The binder covers a mostly helical patch on a transcriptional regulator from Xanthomonadaceae, where prolines and aromatic rings form a nonpolar surface bordered by charged residues.

Target sequence: MKALDLAIEIAQGPAALARALGIKPPSIFGWYARKRIPAERCAAIEAATGVPRHALRPDIFPVPSLRGGVAGGSAIEAPPVQPSDPVTSKPI

Starting minibinder, 87 residues: SNYIAELVKFIVKEVKKLKEGGYSEESLERAYERIMRRMRRLVRRAGPKNLREAVKRGQKMVNNIIYKLIAYGAYEEVLLEAKKANQ

Predicted starting complex, target first:
Amino acid sequence: MKALDLAIEIAQGPAALARALGIKPPSIFGWYARKRIPAERCAAIEAATGVPRHALRPDIFPVPSLRGGVAGGSAIEAPPVQPSDPVTSKPI
Amino acid sequence: SNYIAELVKFIVKEVKKLKEGGYSEESLERAYERIMRRMRRLVRRAGPKNLREAVKRGQKMVNNIIYKLIAYGAYEEVLLEAKKANQ
């Protein structure tokens, strides 16, 4: 969660990060409570703050290699399966 | 006088309930709304010169306090700061 702390600092607060991501502050509080950032949010956090997605979720995103062409798919899983929250209904 | 100590005690109470009952998304959202509603009521009762500005400051303060409690468990720091603000 150090990477998320840095993202919040760069955005100048949890409310500011939430606004930049188009979400409500309780969502960010929930990530801390569960000690996990949703995989689908990492790209948006990186775009908003510059904090790389491999720092946010190192279990999912491999560190970029300068000359790595041989990464044999060890840390890369089948990504299309929507594992996070398929039942979330937003009334908006 | 200063409503901050009352508000901080309320926030701590709500966050402790969340910790005990699990941090479900619904529980977080409901607690957040209760805290914000309480903050707005206390700000309005204090009779500020500019209500809109006072509410914005209150929202920022609430979000930072909840962040400290959930991310760092900083209950003693938050409660101590509230005592100083009440003086």
């Amino acid at each position: 969660m150090k990477a998320l702390d840095l993202a919040i600092e760069i955005a100048q607060g949890p409310a500011a990060l939430a606004r930049a991501l188009g979400i409500k502050p309780p969502s960010i509080f929930g990530w801390y409570a569960r000690k996990r950032i949703p995989a689908e949010r990492c790209a948006a956090i990186e775009a908003a703050t510059g904090v790389p997605r491999h720092a946010l979720r190192p279990d999912i995103f491999p560190v970029p290699s300068l000359r790595g062409g041989v990464a044999g798919g060890s840390a890369i899983e089948a990504p299309p399966v929507q594992p996070s929250d398929p039942v979330t209904s937003k009334p908006i | 006088s200063n409503y901050i100590a009352e508000l901080v005690k309320f926030i701590v109470k709500e966050v402790k309930k969340l910790k005990e009952g699990g941090y479900s998304e619904e529980s977080l959202e409901r607690a957040y709304e209760r805290i914000m509603r309480r903050m707005r009521r206390l700000v309005r009762r204090a009779g500020p010169k500019n209500l809109r500005e006072a509410v914005k400051r209150g929202q920022k303060m609430v979000n930072n306090i909840i962040y400290k409690l959930i991310a760092y468990g900083a209950y003693e720091e938050v409660l101590l700061e509230a005592k100083k603000a009440n003086q």

From the binder's third helix, N63, I66, Y67, I70 and A71 cover target I8, P14, A15, P25, F29, Y32 and A33, while Y67 and Y72 hydrogen bond to target D5. Binder Y32, in the second helix, lies against target P25, P26 and F29, and binder Y23 reaches from a loop to target A33 and R34. All structures here are predicted, and all outcomes reflect a computed score of the interface, not a measurement. Each mutant is made from and compared with the reference, the best design so far.

## Mutant 1

Q: What do L28E, Y32V, N64L and Y67A do to the starting design?

A: They are predicted to be severely damaging, and no reliable complex emerges. Shrinking both tyrosines probably uncovers much of the nonpolar patch, and alanine cannot keep the hydrogen bond to target D5.

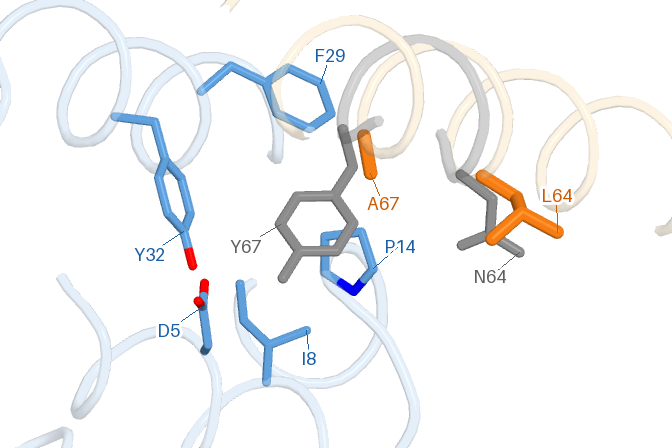
Y67A and N64L overlaid on the reference pose near target D5, P14 and Y32, with old side chains gray, new ones orange and target residues blue. These views use one predicted model apiece and draw its polar contacts as dashes; some don't hold up in repeat predictions, and the text doesn't count them.

## Mutant 2

Q: How do Y23Q, S24P, N63Q and Y72E fare?

A: The mutant is far inferior by the score, and its placement is uncertain. Glutamate may repel target D5, which binder Y72 hydrogen bonds to, and proline may distort the loop beside target R34.

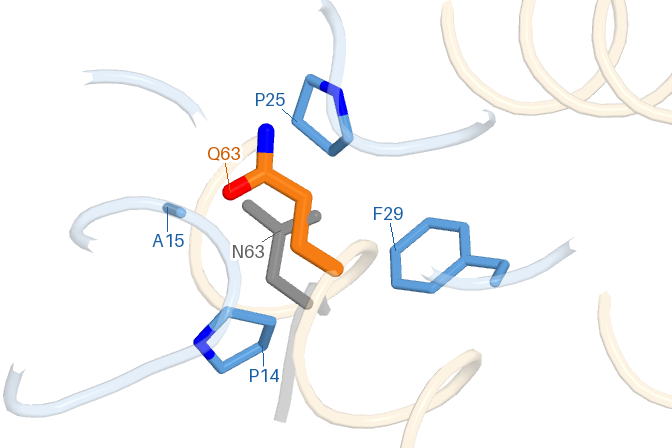
N63Q with target P14, A15, P25 and F29.

## Mutant 3

Q: What follows from Y72L alone, in the third helix?

A: It is expected to reduce affinity. Tyrosine rests against target D5 and hydrogen bonds to it, whereas leucine makes no lasting contact, probably because it offers a carboxylate no polar partner.

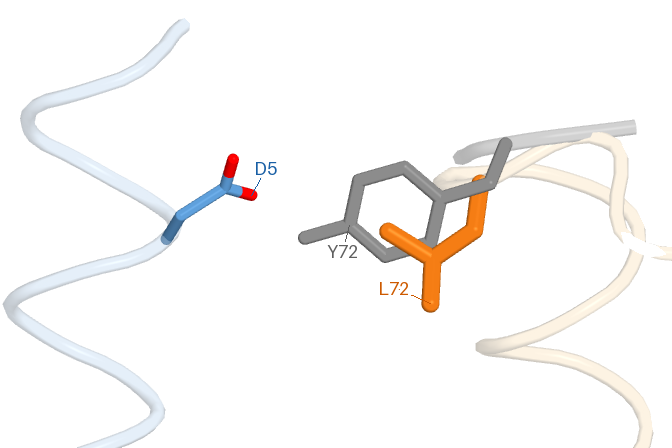
Y72L beside target D5.

## Mutant 4

Q: What is the effect of S24D, E29I, Y32Q and N64W?

A: The set is predicted to be damaging. Binder I29 now meets target P26, W64 covers target I8, G13 and P14, and E25 gains a hydrogen bond to target S27. However, binder Q32 keeps only target P26, losing P25 and F29. The missing ring may outweigh the gains, though it is not tested alone.

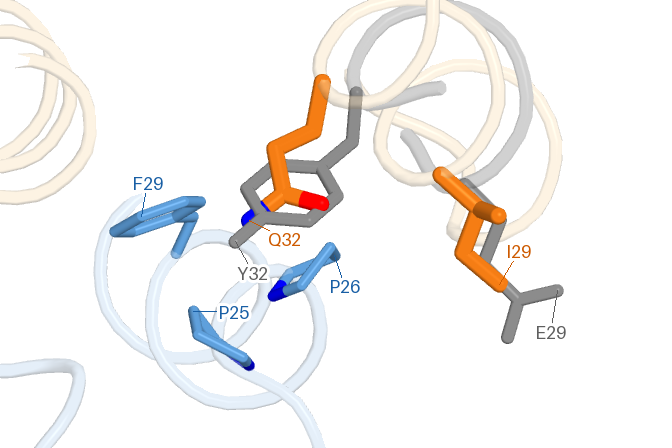
Y32Q and E29I with target P25, P26 and F29.

## Mutant 5

Q: How does the binder respond to E29P, N63Y, Y67S and I70R?

A: Affinity is expected to fall sharply, and no binding position is clear. Proline can disrupt the second helix, while serine and arginine replace side chains that cover nonpolar target surface. Any of these could contribute.

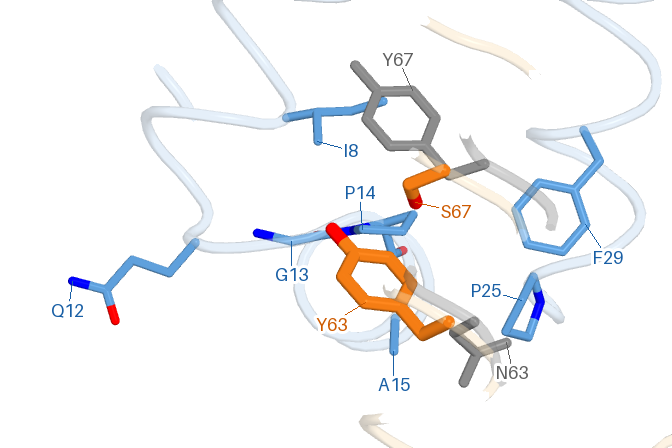
N63Y and Y67S overlaid on the reference pose near target I8, P14, A15 and P25.

## Mutant 6

Q: What about E29F, Y67K, A71H and Y72H?

A: By the score, this mutant is far inferior, with no dependable pose. Both tyrosines bonded to target D5 are replaced, and histidine may crowd target Y32 where binder A71 fits.

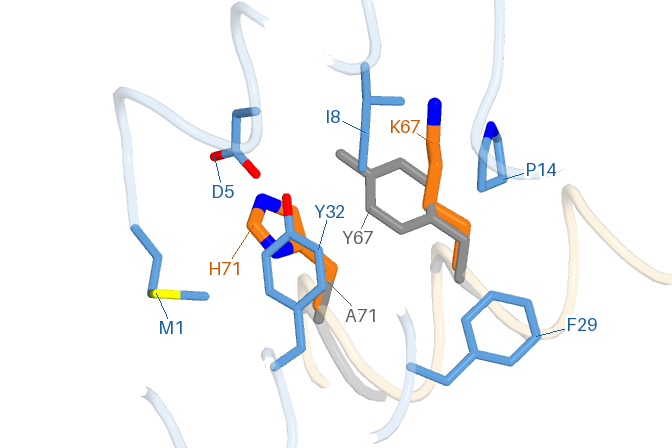
Y67K and A71H overlaid on the reference pose near target D5, I8 and Y32.

## Mutant 7

Q: Where do Y23I, E25D, E29V and Y72N leave the design?

A: They are predicted to be highly damaging. The complex cannot be modelled reliably, so the loss of the rings against target A33 and D5 is only a possible cause.

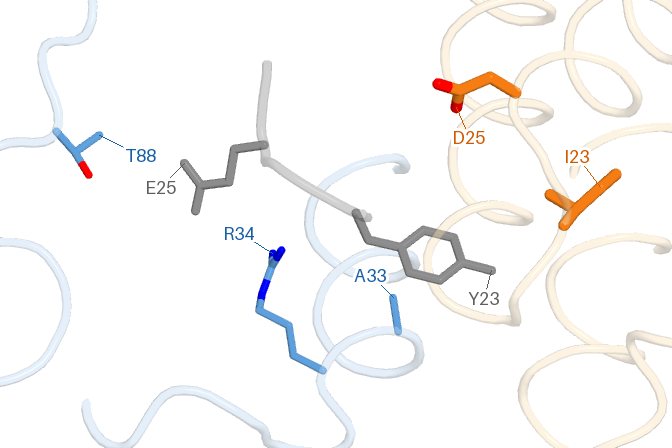
E25D and Y23I overlaid on the reference pose near target A33 and R34.

## Mutant 8

Q: What does Y67R do by itself in the third helix?

A: It is expected to enhance affinity. The hydrogen bond to target D5 becomes a salt bridge, and the side chain stays against target Y32 while trading I8 and P14 for F29. Arginine plausibly suits a spot where an acid adjoins aromatic rings. Binder E29 also settles against target P26, and binder N63 shifts from target A15 and P25 to P14. Y67R is carried forward.

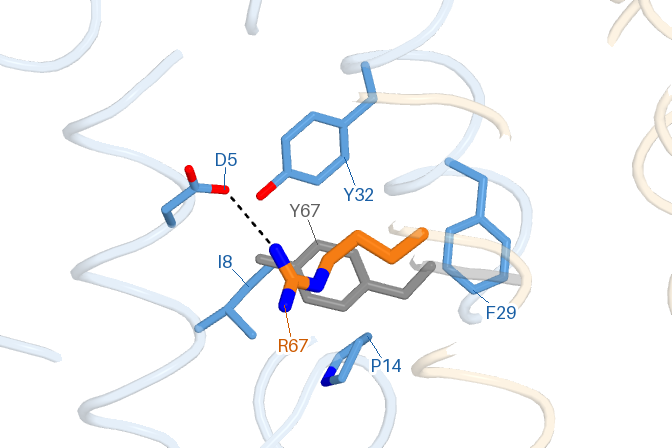
Y67R with target D5, I8, P14, F29 and Y32.

## Mutant 9

Q: How do E25D, R38E, K56R and N86S compare with the reference?

A: The mutant is superior by the score, and all four mutations are kept. In the second helix, E25 only grazes target R34, whereas the shorter D25 forms a salt bridge with it. The other three make no stable target contact, so this bridge is the likeliest explanation, although it is not isolated.

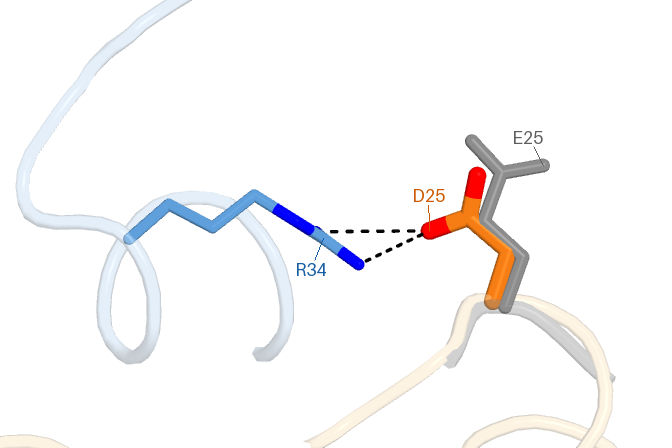
E25D beside target R34.

## Mutant 10

Q: What comes of L28Y, Y32F, R67L and A71K?

A: A large reduction in affinity is expected, and the pose is unresolved. Leucine cannot keep the salt bridge to target D5, and lysine may be too bulky beside target Y32.

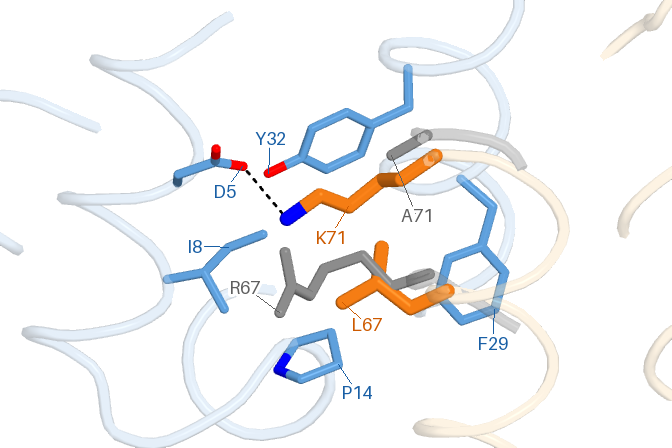
R67L and A71K with target D5, F29 and Y32.

## Mutant 11

Q: What is the result of I70M, in the third helix?

A: It is predicted to be strongly damaging. Isoleucine sits firmly on target Y32 and A33, but methionine only brushes these and F29, although binder R67 gains contact with target I8. Since both side chains are nonpolar, the branched shape seems to matter.

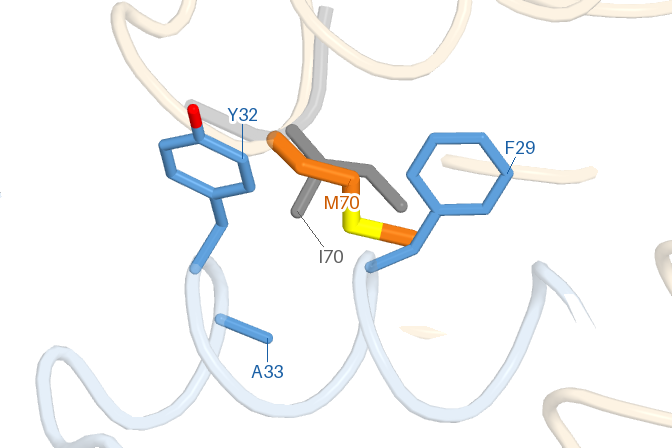
I70M with target F29, Y32 and A33.

## Mutant 12

Q: How does the third helix take N63E, I66V, R67H and A71L?

A: The result is far inferior by the score and lacks a trustworthy pose. Histidine, shorter and mostly neutral, probably loses the bridge to target D5, while glutamate brings charge to nonpolar target P14 and F29.

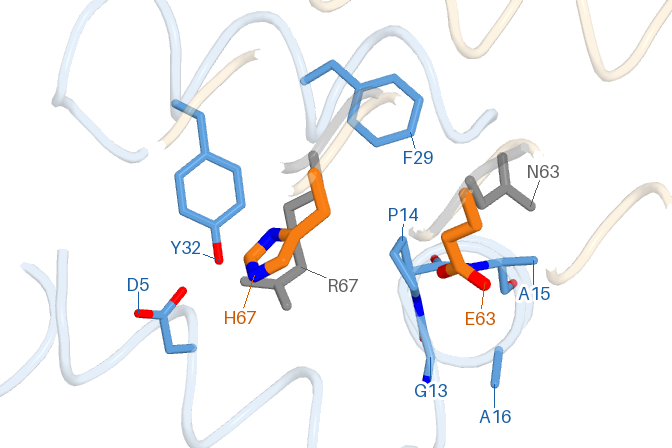
R67H and N63E overlaid on the reference pose near target D5, P14, F29 and Y32.

## Mutant 13

Q: What happens with L28F, E29A, N63S and A71M?

A: Together they are expected to reduce affinity greatly. With no reliable complex, the causes are tentative: alanine may give up target P26, and the larger residues may crowd target F29 and Y32.

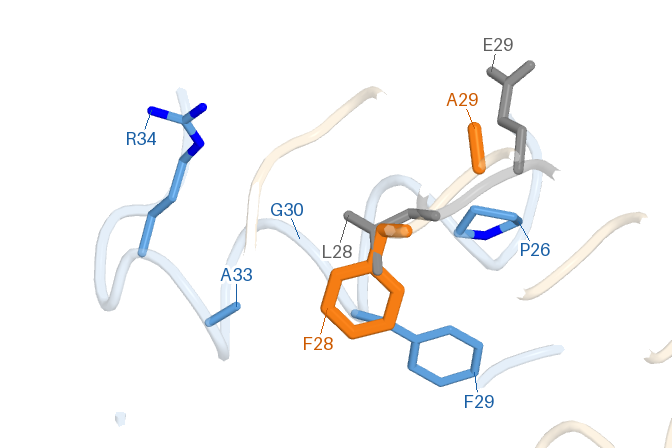
L28F and E29A with target P26, F29, G30 and R34.

## Mutant 14

Q: And Y23I, L28W, N63I and R67Y?

A: Heavy damage is predicted, and the binder finds no convincing position. Restoring tyrosine gives up the salt bridge to target D5, which likely contributes, but the other mutations may share the blame.

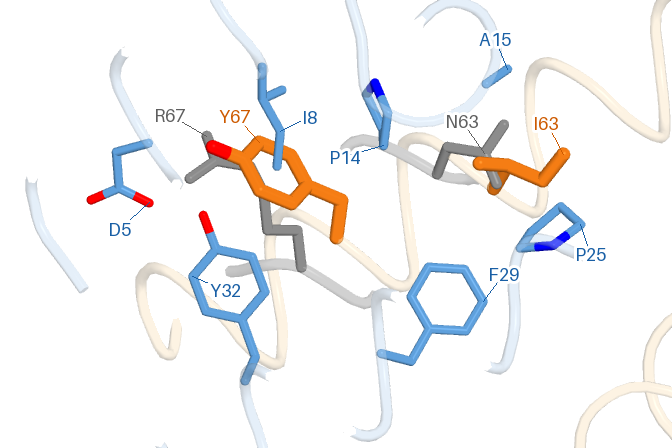
R67Y and N63I with target D5, P14, F29 and Y32.

## Mutant 15

Q: What does the loop mutation Y23L do alone?

A: It is inferior by the score. Leucine still touches target A33, but the backbone hydrogen bond to target R34 disappears. Binder L28 moves against target P26 and F29, and binder E29 leaves target P26 for a salt bridge with target K24, suggesting a shift that does not repay the loss.

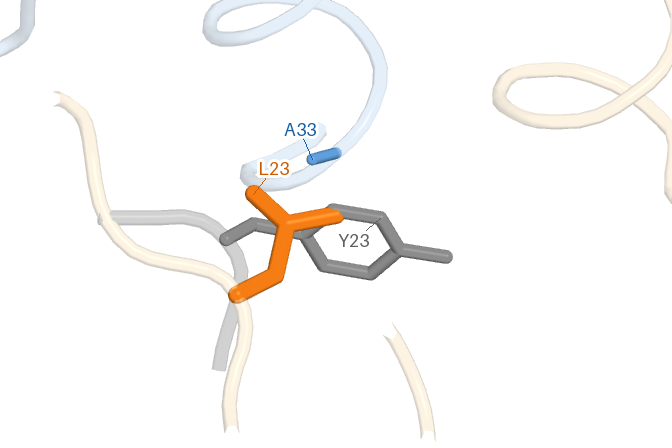
Y23L beside target A33.

## Mutant 16

Q: How does N63A fare by itself in the third helix?

A: It is expected to reduce affinity steeply. Asparagine lies against target P14 and F29, and alanine may leave a gap in this setting, but the pose is too uncertain to tell.

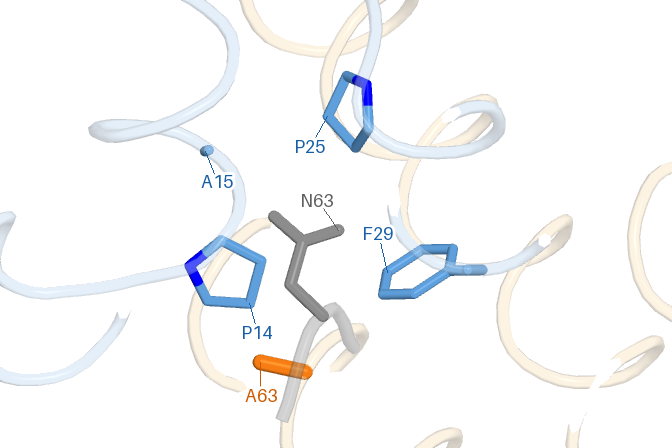
N63A overlaid on the reference pose near target P14, A15, P25 and F29.

## Mutant 17

Q: What is the effect of Q59E, one helical turn earlier?

A: It is predicted to be damaging. Glutamine has no stable target contact, and glutamate merely skims target A15, while binder E29 gains a salt bridge to target K24. These contacts do not clearly explain the decline.

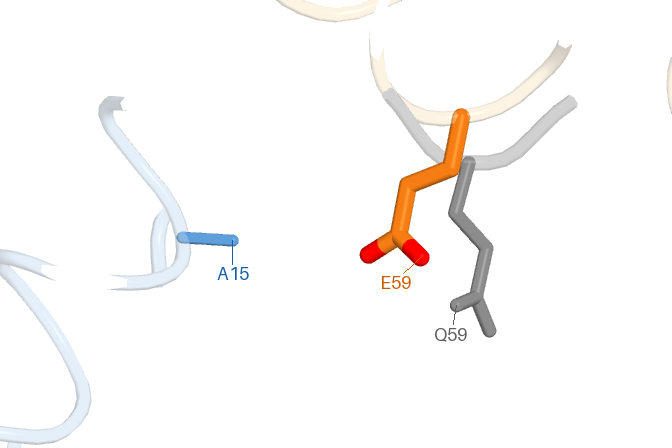
Q59E beside target A15.

## Mutant 18

Q: What does K49R do in a binder loop?

A: It is predicted to be tolerated, with essentially no change, and the reference stays. The charge is conserved, and neither side chain steadily engages the target.

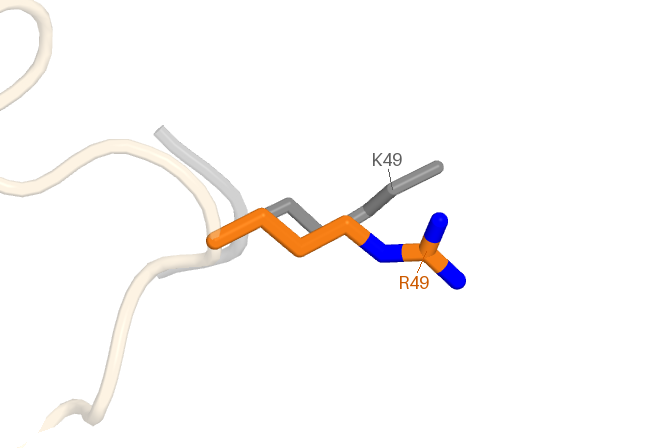
K49R, with no target residue near enough to draw.

## Mutant 19

Q: What results from combining Y23L, Q59E, N63A and I65A?

A: The combination is expected to enhance affinity and becomes the reference, although three of its mutations are each inferior alone. Binder L23 now retains both target A33 and the backbone hydrogen bond to R34. Binder A63 fits against target P14, A15 and F29, and E59 reaches target A15 and forms a salt bridge with target R19. Binder A65 makes no lasting contact.

Elsewhere, binder L28 gains target F29 as R67 loses it, and binder R56 meets target R19 despite their like charges. Perhaps the small A63 lets the helix settle where E59 finds a partner, but no single mutation can be credited.

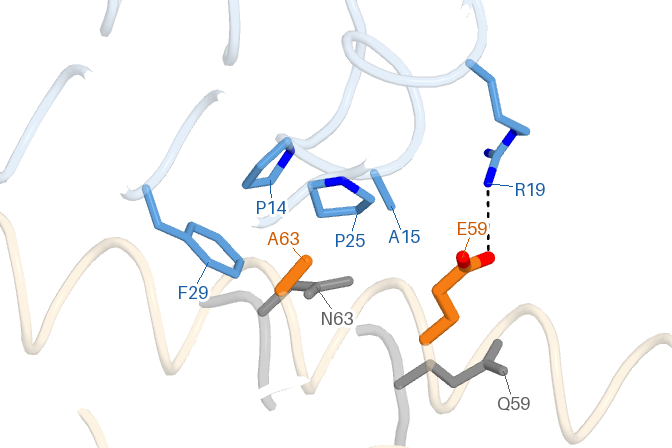
N63A and Q59E with target P14, A15, R19 and F29.

## What the target wants

Mutant 19 is the best design overall, far superior to the start by the score. It carries Y23L, E25D, R38E, K56R, Q59E, N63A, I65A, Y67R and N86S.

Final sequence: SNYIAELVKFIVKEVKKLKEGGLSDESLERAYERIMREMRRLVRRAGPKNLREAVRRGEKMVANAIRKLIAYGAYEEVLLEAKKASQ

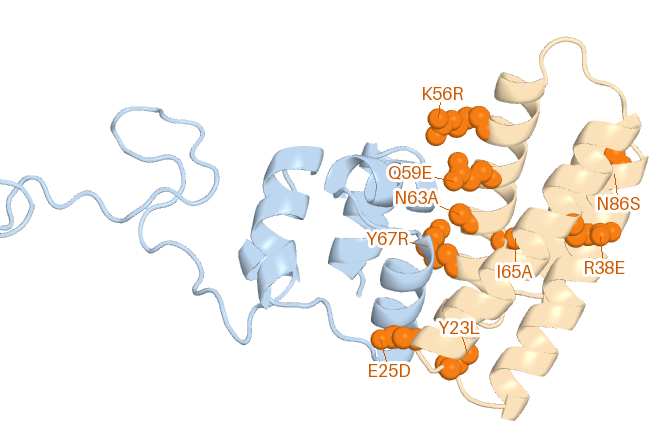
The final complex, with the target pale blue, the binder pale orange and side chains that differ from the start as orange spheres.

The predictions favor a closely fitted nonpolar center. Binder Y32 supplies a ring over target P25, P26 and F29, and branched I70 covers target F29, Y32 and A33. Binder L28 and I66 add to the cover of target F29, and small A71 sits against target Y32.

Around this center, they favor complementary polar partners: binder R67 and Y72 for target D5, and binder D25 and the backbone at position 23 for target R34. Binder E59 pairs with target R19, but E59, L23 and A63 are favored only as a set, tested together with A65.

The predictions argue against methionine at binder position 70, leucine at 72, and introducing L23, E59 or A63 singly. Replacing binder Y32 or enlarging A71 also looks unfavorable, though that evidence comes only from mutants with several changes.